# An antibody Fv against a phage tail assembly chaperone-like protein

The target is a phage tail assembly chaperone-like domain-containing protein from Alphaproteobacteria, possibly one domain of it. Its site combines a helical face bearing charged residues with a proline-rich loop. Every structure and binding effect described here is computed rather than measured.

Target: MSNIDMSQIITAEDLKADAMTAMRARRDQLLLESDWSVLPDVSPPGGVTAWKQYRQALRNMPETVEDPAAPVWPPMPMPS

Starting Fv: VH: QVQLQESGPGLVAPSQSLSITCTVSGFSLTNYIVNWVRQPPGKGLEWLGMILHNGYTLYNSALKSRLSISKDNSKSQVFLKMNSLHTDDTARYYCARERPLRLDYWGQGTTVTVSS VL: DIVLTQSPASLSASVGETVTITCRASGNVNNYLAWYQQKQGKSPQLLVYYASYLADGVPSRFSGSGSGTQYSLKINSLQPDDFGSYYCQHHSALPATFGGGTKLEIK

Co-folded model of the target and the binder:
Amino acid sequence: MSNIDMSQIITAEDLKADAMTAMRARRDQLLLESDWSVLPDVSPPGGVTAWKQYRQALRNMPETVEDPAAPVWPPMPMPS
Amino acid sequence: QVQLQESGPGLVAPSQSLSITCTVSGFSLTNYIVNWVRQPPGKGLEWLGMILHNGYTLYNSALKSRLSISKDNSKSQVFLKMNSLHTDDTARYYCARERPLRLDYWGQGTTVTVSS
Amino acid sequence: DIVLTQSPASLSASVGETVTITCRASGNVNNYLAWYQQKQGKSPQLLVYYASYLADGVPSRFSGSGSGTQYSLKINSLQPDDFGSYYCQHHSALPATFGGGTKLEIK
């Protein structure tokens, strides 16, 4: 392991950690923004099933993301 | 009513520091991300950085060495500091509330002129 | 960095006309693209987010469309109040970037 440039490894990990932190914060805000869609008396545009799937995909993002600096965000459900 | 209002120094000499305060109302800084954006006279918009709801900060990499963003949740204030000013830093500076992935409310902006 | 290229840079049109402004991204922004209107001397205001959703209070004569790397803002039946500058923006990747802007002048 002596030939690995530790300064480059640390820098790359710092950038990935920053990107992951930003992605998690935006994901959390999208979950907060969509809490209304799963209330019992609400009929959200696109249907509650689509919104539950959207929210589950958001929860899974830290485990599924390939590049946290350019994540593939789940599509927000659209009115029919 | 969601409002953001920037307050800054107006005129600043080159090599000095810029400090701008963004005062927010109608929402909690513990629940929202705030972004900073600037616009040089007659030019487009440039993203400067953001402060997350938990206080973590990220910056435009071209400016990172000179920028500092912080906040005081209890005062509903977000702060932008920029060191080592150049005349190219002359711009209107905005703070904006993020609803991911968009900026839904903007302050009126404050103009900062960097001139000898 | 994802670069957003707007066209045209400026545009003149008459009241009542329909115009289309385009925004091309250098990489896929997955519909996480917003449009802002900025009237002279004022701050930007959100018009469209997620490529096609109208922000609250925006008249239905505004519409956004597109996917992948190609996006458009369409303004039907132009009104005198519509002149100003229009910016596209993505926030899907770091850093966030804006398009260069389109200045709309109404004749």
């Amino acid at each position: 392991m002596s030939n690995i440039d530790m300064s480059q490894i640390i820098t790359a990990e710092d950038l990935k950690a920053d990107a992951m932190t930003a992605m998690r914060a935006r994901r959390d805000q999208l979950l907060l923004e969509s809490d209304w869609s799963v209330l019992p008396d609400v009929s959200p545009p696109g249907g509650v099933t689509a919104w539950k799937q959207y929210r589950q995909a958001l929860r899974n993002m830290p485990e599924t993301v390939e590049d946290p600096a350019a994540p593939v965000w789940p599509p927000m459900p659209m009115p029919s | 009513q969601v409002q953001l209002q920037e307050s800054g120094p107006g005129l600043v000499a080159p090599s000095q520091s810029l400090s701008i305060t963004c005062t927010v109302s109608g929402f909690s800084l513990t629940n929202y991300i705030v972004n900073w954006v600037r616009q040089p006279p007659g030019k487009g918009l440039e993203w400067l950085g953001m402060i997350l709801h938990n206080g973590y900060t990220l910056y435009n990499s071209a400016l990172k060495s000179r920028l500092s963003i912080s906040k005081d949740n209890s005062k509903s204030q977000v702060f932008l500091k920029m060191n080592s000013l150049h005349t190219d830093d002359t711009a209107r500076y905005y703070c904006a509330r993020e609803r991911p992935l968009r900026l839904d409310y903007w302050g009126q902006g404050t103009t900062v002129t960097v001139s000898s | 960095d994802i670069v957003l290229t707007q066209s045209p840079a400026s545009l003149s049109a008459s009241v009542g006309e329909t115009v289309t402004i385009t925004c091309r991204a250098s990489g896929n922004v997955n519909n996480y693209l917003a449009w802002y209107q900025q009237k002279q001397g004022k701050s930007p205001q959100l018009l469209v987010y997620y490529a096609s959703y109208l922000a609250d209070g925006v008249p239905s004569r505004f519409s956004g469309s597109g996917s992948g790397t190609q996006y458009s803002l369409k303004i039907n039946s132009l009104q005198p109040d519509d002149f100003g500058s229009y910016y596209c923006q993505h926030h899907s990747a770091l850093p966030a970037t804006f398009g260069g802007g389109t200045k709309l002048e109404i004749k």

Numbering is sequential along each chain. Binder residues carry HC (heavy chain) or LC (light chain), and unmarked residues are the target's. Initially, the heavy chain lies along the helix from D18 to E33, while the light chain mainly covers the loop from A69 to M78.

## Trial 1: HC L58N + LC S92P

With HC L58N + LC S92P, the modelled complex seems more loosely bound. No reliable pose emerges. Asparagine may poorly replace the leucine against D18 and A22, or proline may distort the backbone that hydrogen-bonds to W73. The starting sequence remains the working design.

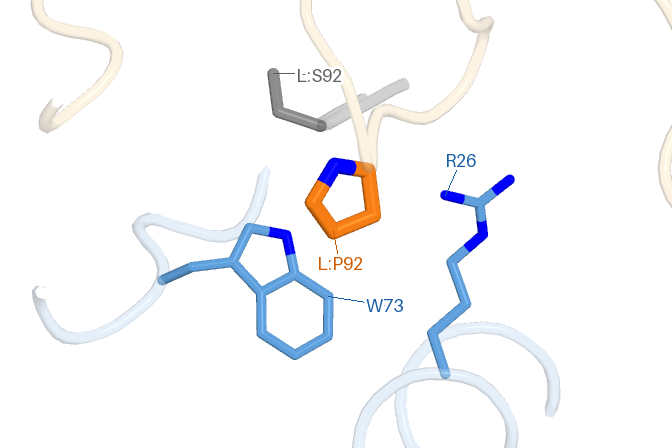
LC S92P near R26 and W73, with the old side chain gray, the new one orange and target residues blue. Here and below, any dashes link polar atoms that lie close in one sampled model; the description keeps to bonds found in a majority of the models.

## Trial 2: HC M50E + LC Y53F

Between the working design and HC M50E + LC Y53F, neither is predicted to bind better. HC E50 turns packing against R26 into a salt bridge. LC F53, lacking the hydroxyl, loses the hydrogen bond to the P77 backbone and only grazes M78. Gain and loss may cancel, and neither change is kept.

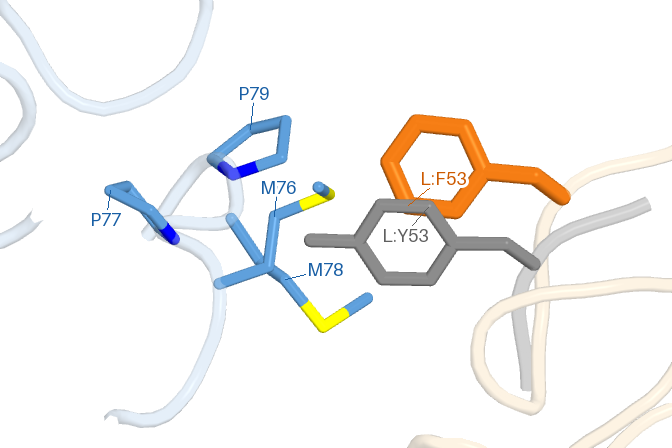
LC Y53F beside M76, P77 and M78.

## Trial 3: HC I33F + E98Q, LC Y53L + A93G

If these changes are introduced, binding is predicted to weaken greatly. The pose becomes uncertain. Neutral HC Q98 cannot form the salt bridge with R26, a plausible cost, though HC F33 might also crowd A25.

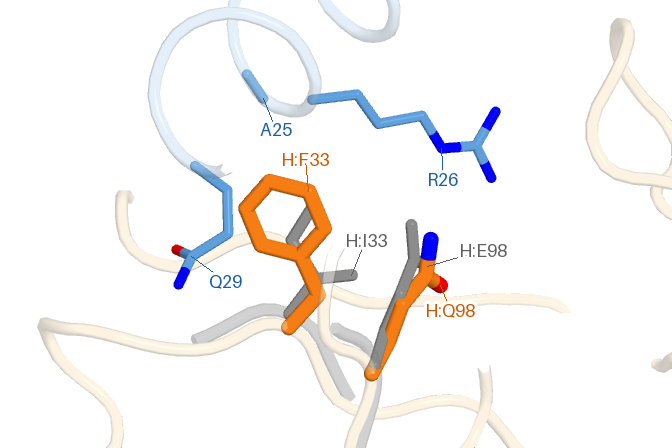
HC I33F + E98Q, laid onto the earlier pose, near A25, R26 and Q29.

## Trial 4: LC N30H + S92T

Checked in silico, LC N30H + S92T looks like an upgrade. Histidine packs against V72, which asparagine hardly reached. Threonine keeps the backbone hydrogen bond to W73 and adds packing, presumably through its methyl group. Fuller coverage of this nonpolar loop apparently outweighs HC Y56 letting go of D18. Both changes enter the working design.

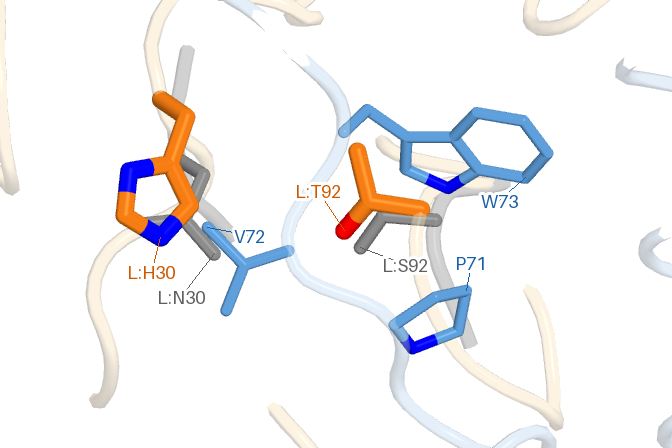
LC S92T + N30H against P71, V72 and W73.

## Trial 5: HC L58V + L101A, LC L94K

With these changes, the modelled complex seems much more loosely bound. Its arrangement is unresolved. Alanine is probably too short to replace HC L101 against R26 and W73, but the leucines by D18 and A69 change too, so the cause is not isolated.

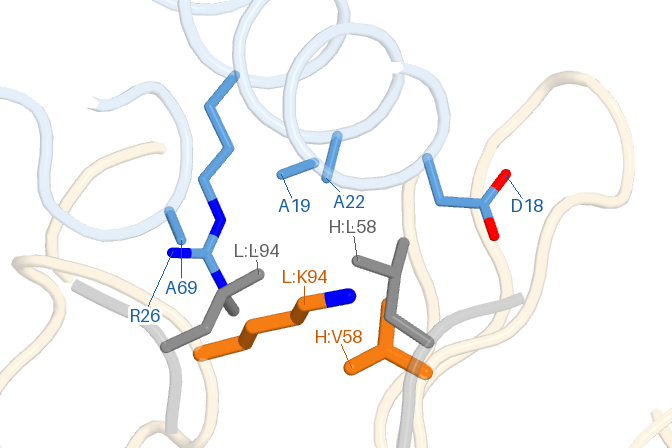
LC L94K and HC L58V near D18, A22 and A69.

## Trial 6: HC R99T, LC Y50N + Y53H

Of the working design and this variant, the better predicted binder is the working design. HC T99 gives up the salt bridge with E33. LC N50 still touches M76 but no longer hydrogen-bonds to its backbone, and LC H53 leaves M76 and M78. Shorter side chains seem to loosen both helix and loop contacts.

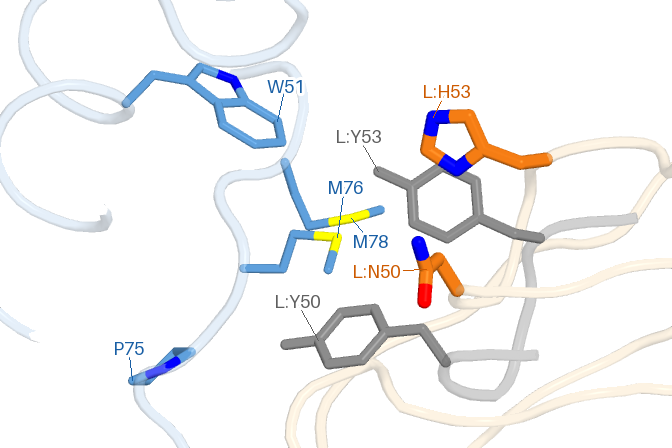
LC Y53H + Y50N near M76 and M78.

## Trial 7: HC Y56M + E98D, LC L94S

If these changes are made, binding is expected to weaken. HC M56 extends its packing from T21 to D18 and A22, and HC D98 still pairs with R26. However, LC S94 loses the backbone hydrogen bond to A69, and LC H91 loses its own to R26. Those losses may outweigh the added packing.

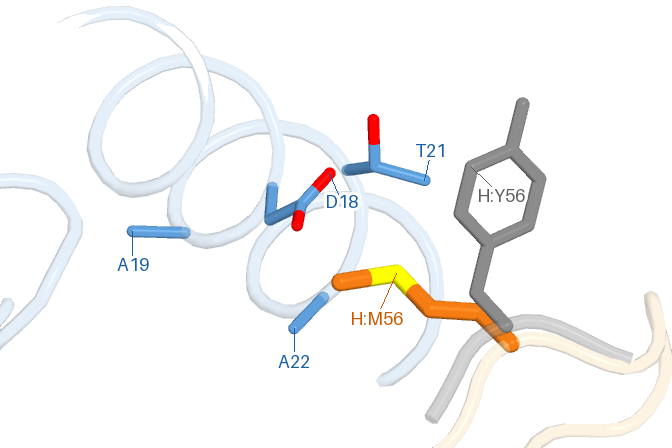
HC Y56M against D18, T21 and A22.

## Trial 8: HC L101E + LC L94P

In silico, HC L101E + LC L94P looks like a large downgrade. No dependable pose is found. Glutamate could complement R26, but burying its charge beside W73 is probably costly. Proline, with no amide hydrogen, may disrupt the backbone pairing with A69.

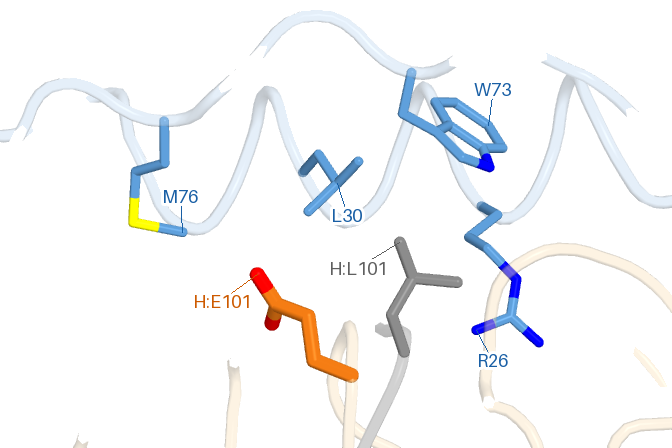
HC L101E near R26, L30 and W73.

## Trial 9: HC M50Y + E98Y, LC Y50F + T92L

With these changes, the modelled complex seems far looser. The binder cannot be placed with confidence. The new HC tyrosines may crowd R26 while removing its salt bridge, and LC F50 lacks the hydroxyl that presumably bonded to the M76 backbone.

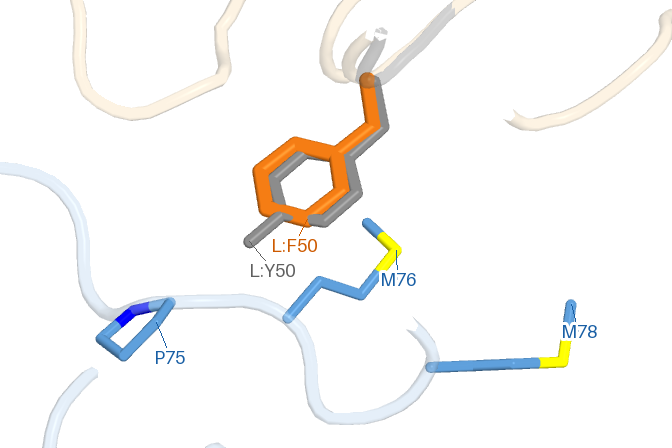
LC Y50F, laid onto the earlier pose, near P75, M76 and M78.

## Trial 10: HC L52A + L101M

Against HC L52A + L101M, the working design is by far the better predicted binder. The variant has no trustworthy pose. Alanine probably cannot cover T21, A22 and A25 as HC L52 does, and flexible methionine may fit R26 and W73 less snugly than branched leucine.

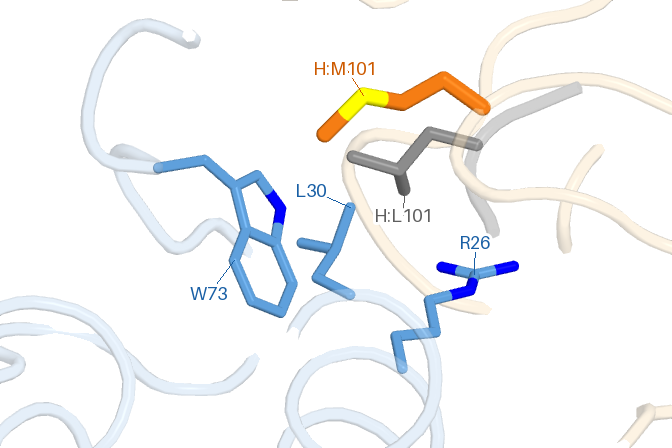
HC L101M near R26, L30 and W73.

## Trial 11: HC L101I, LC H30Y + A93W + L94F

If these changes are introduced, predicted binding falls sharply. The pose is again uncertain. Larger aromatic side chains may overfill the space along A69, A70 and V72, while isoleucine's earlier branch may alter the fit against R26 and W73.

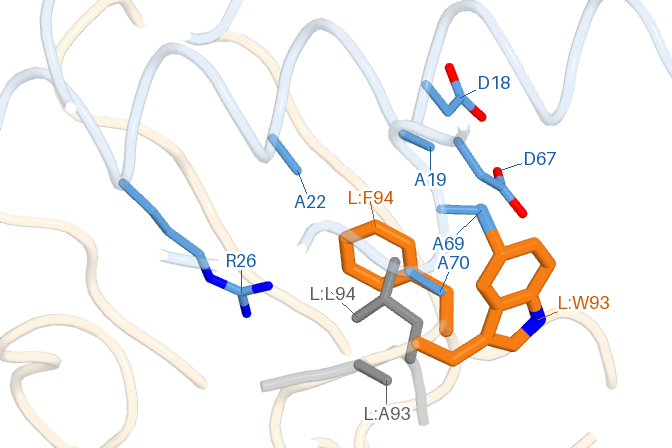
LC L94F + A93W near A19, A69 and A70.

## Trial 12: HC N31I + Y56L, LC H91L

Checked in silico, this set looks like a large upgrade. HC L56 packs against D18 as well as T21. LC L91 retains only the backbone hydrogen bond to R26, and HC I31 loses the one to Q29. Elsewhere, LC H30 reaches W73, while HC P100 and LC Y50 engage E33. The interface may settle more closely, although no single change can take the credit. All are carried forward.

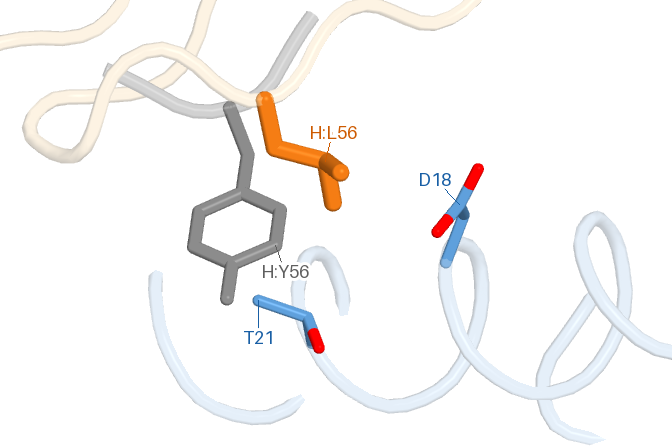
HC Y56L against D18 and T21.

## Trial 13: HC N54I + L56I, LC Y50N + Y53R

With these changes, the modelled complex seems more tightly bound. HC I54 packs against T21, which asparagine only brushed, and HC I56 keeps D18 and T21. LC R53 preserves tyrosine's M76 packing and hydrogen bond to the P77 backbone. LC N50 gives up E33 and most contact with M76, while LC N31 gains P75. Added nonpolar contact may explain the gain. The variant becomes the working design.

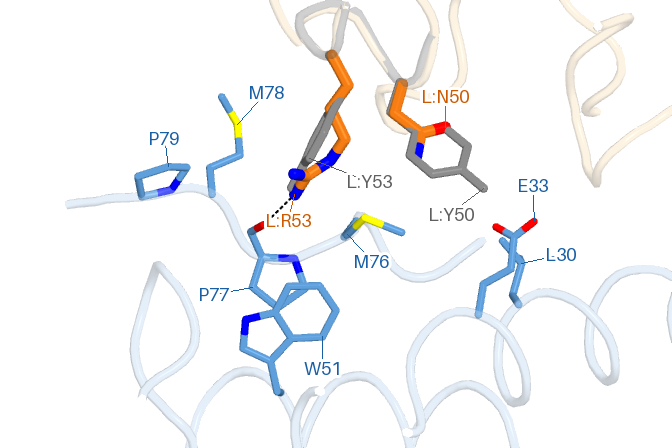
LC Y53R + Y50N near E33, M76 and P77.

## Trial 14: HC L58E + P100I

Of the working design and HC L58E + P100I, the former is much the better predicted binder. HC E58 loses leucine's contact with D18, plausibly through charge repulsion. HC I100 keeps Q29, L30 and E33 but loses R26, and removing proline may relax the loop.

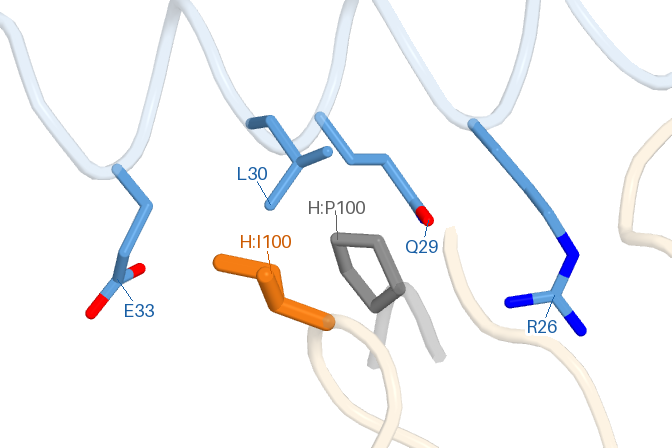
HC P100I beside R26, Q29, L30 and E33.

## Trial 15: HC R102I, LC L91V + A93G

If these changes are made, binding is expected to weaken greatly. HC I102 forfeits the salt bridge with E33, and LC V91 loses the backbone hydrogen bond to R26. LC G93 bonds to R26 instead of packing against A70, which apparently does not compensate. The working design stands.

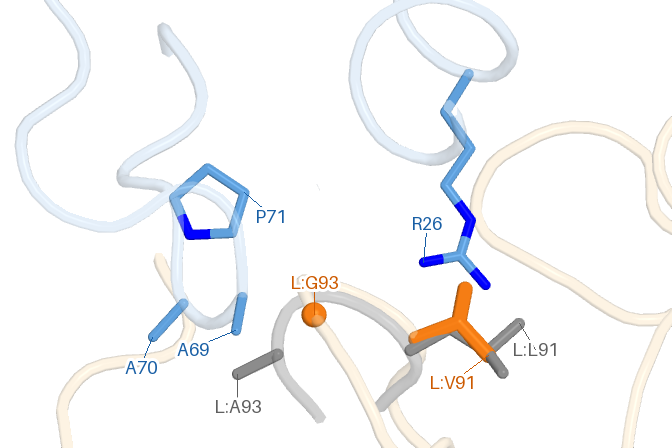
LC A93G + L91V near R26, A69 and A70.

## What the target wants

The best design comes from trial 13 and is predicted to bind far better than the start, with a confident pose. It carries HC N31I + N54I + Y56I and LC N30H + Y50N + Y53R + H91L + S92T.

Final Fv: VH: QVQLQESGPGLVAPSQSLSITCTVSGFSLTIYIVNWVRQPPGKGLEWLGMILHIGITLYNSALKSRLSISKDNSKSQVFLKMNSLHTDDTARYYCARERPLRLDYWGQGTTVTVSS VL: DIVLTQSPASLSASVGETVTITCRASGNVHNYLAWYQQKQGKSPQLLVYNASRLADGVPSRFSGSGSGTQYSLKINSLQPDDFGSYYCQHLTALPATFGGGTKLEIK

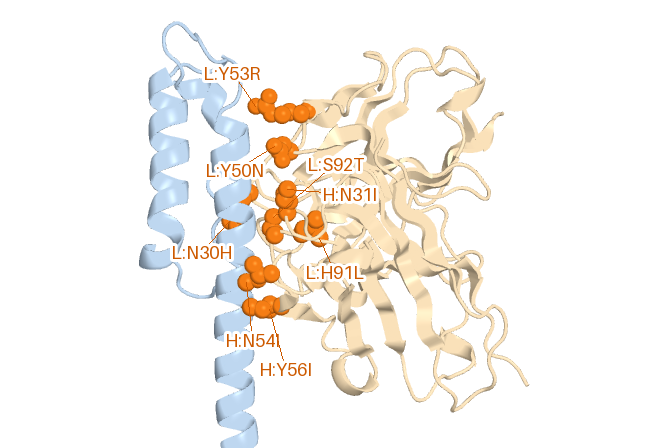
The final complex, with the target pale blue, the binder pale orange and side chains that differ from the start as orange spheres.

The predictions favor complementary charges on the helix: HC E98 for R26, and HC R99 and R102 for E33. They favor close nonpolar packing around R26 from HC P100 and L101, and branched aliphatic side chains at HC 52, 54, 56 and 58 over D18, T21 and A22.

On the loop, they favor LC H30, Y32 and T92 around W73, and a long hydrogen-bond donor at LC 53 for the P77 backbone. LC L91 and L94 support backbone hydrogen bonds to R26 and A69.

The predictions argue against removing the salt bridges, placing an acid beside D18, adding proline or bulky aromatics at LC 92 to 94, and replacing HC L101. Because changes always come in groups, each of these preferences remains an inference.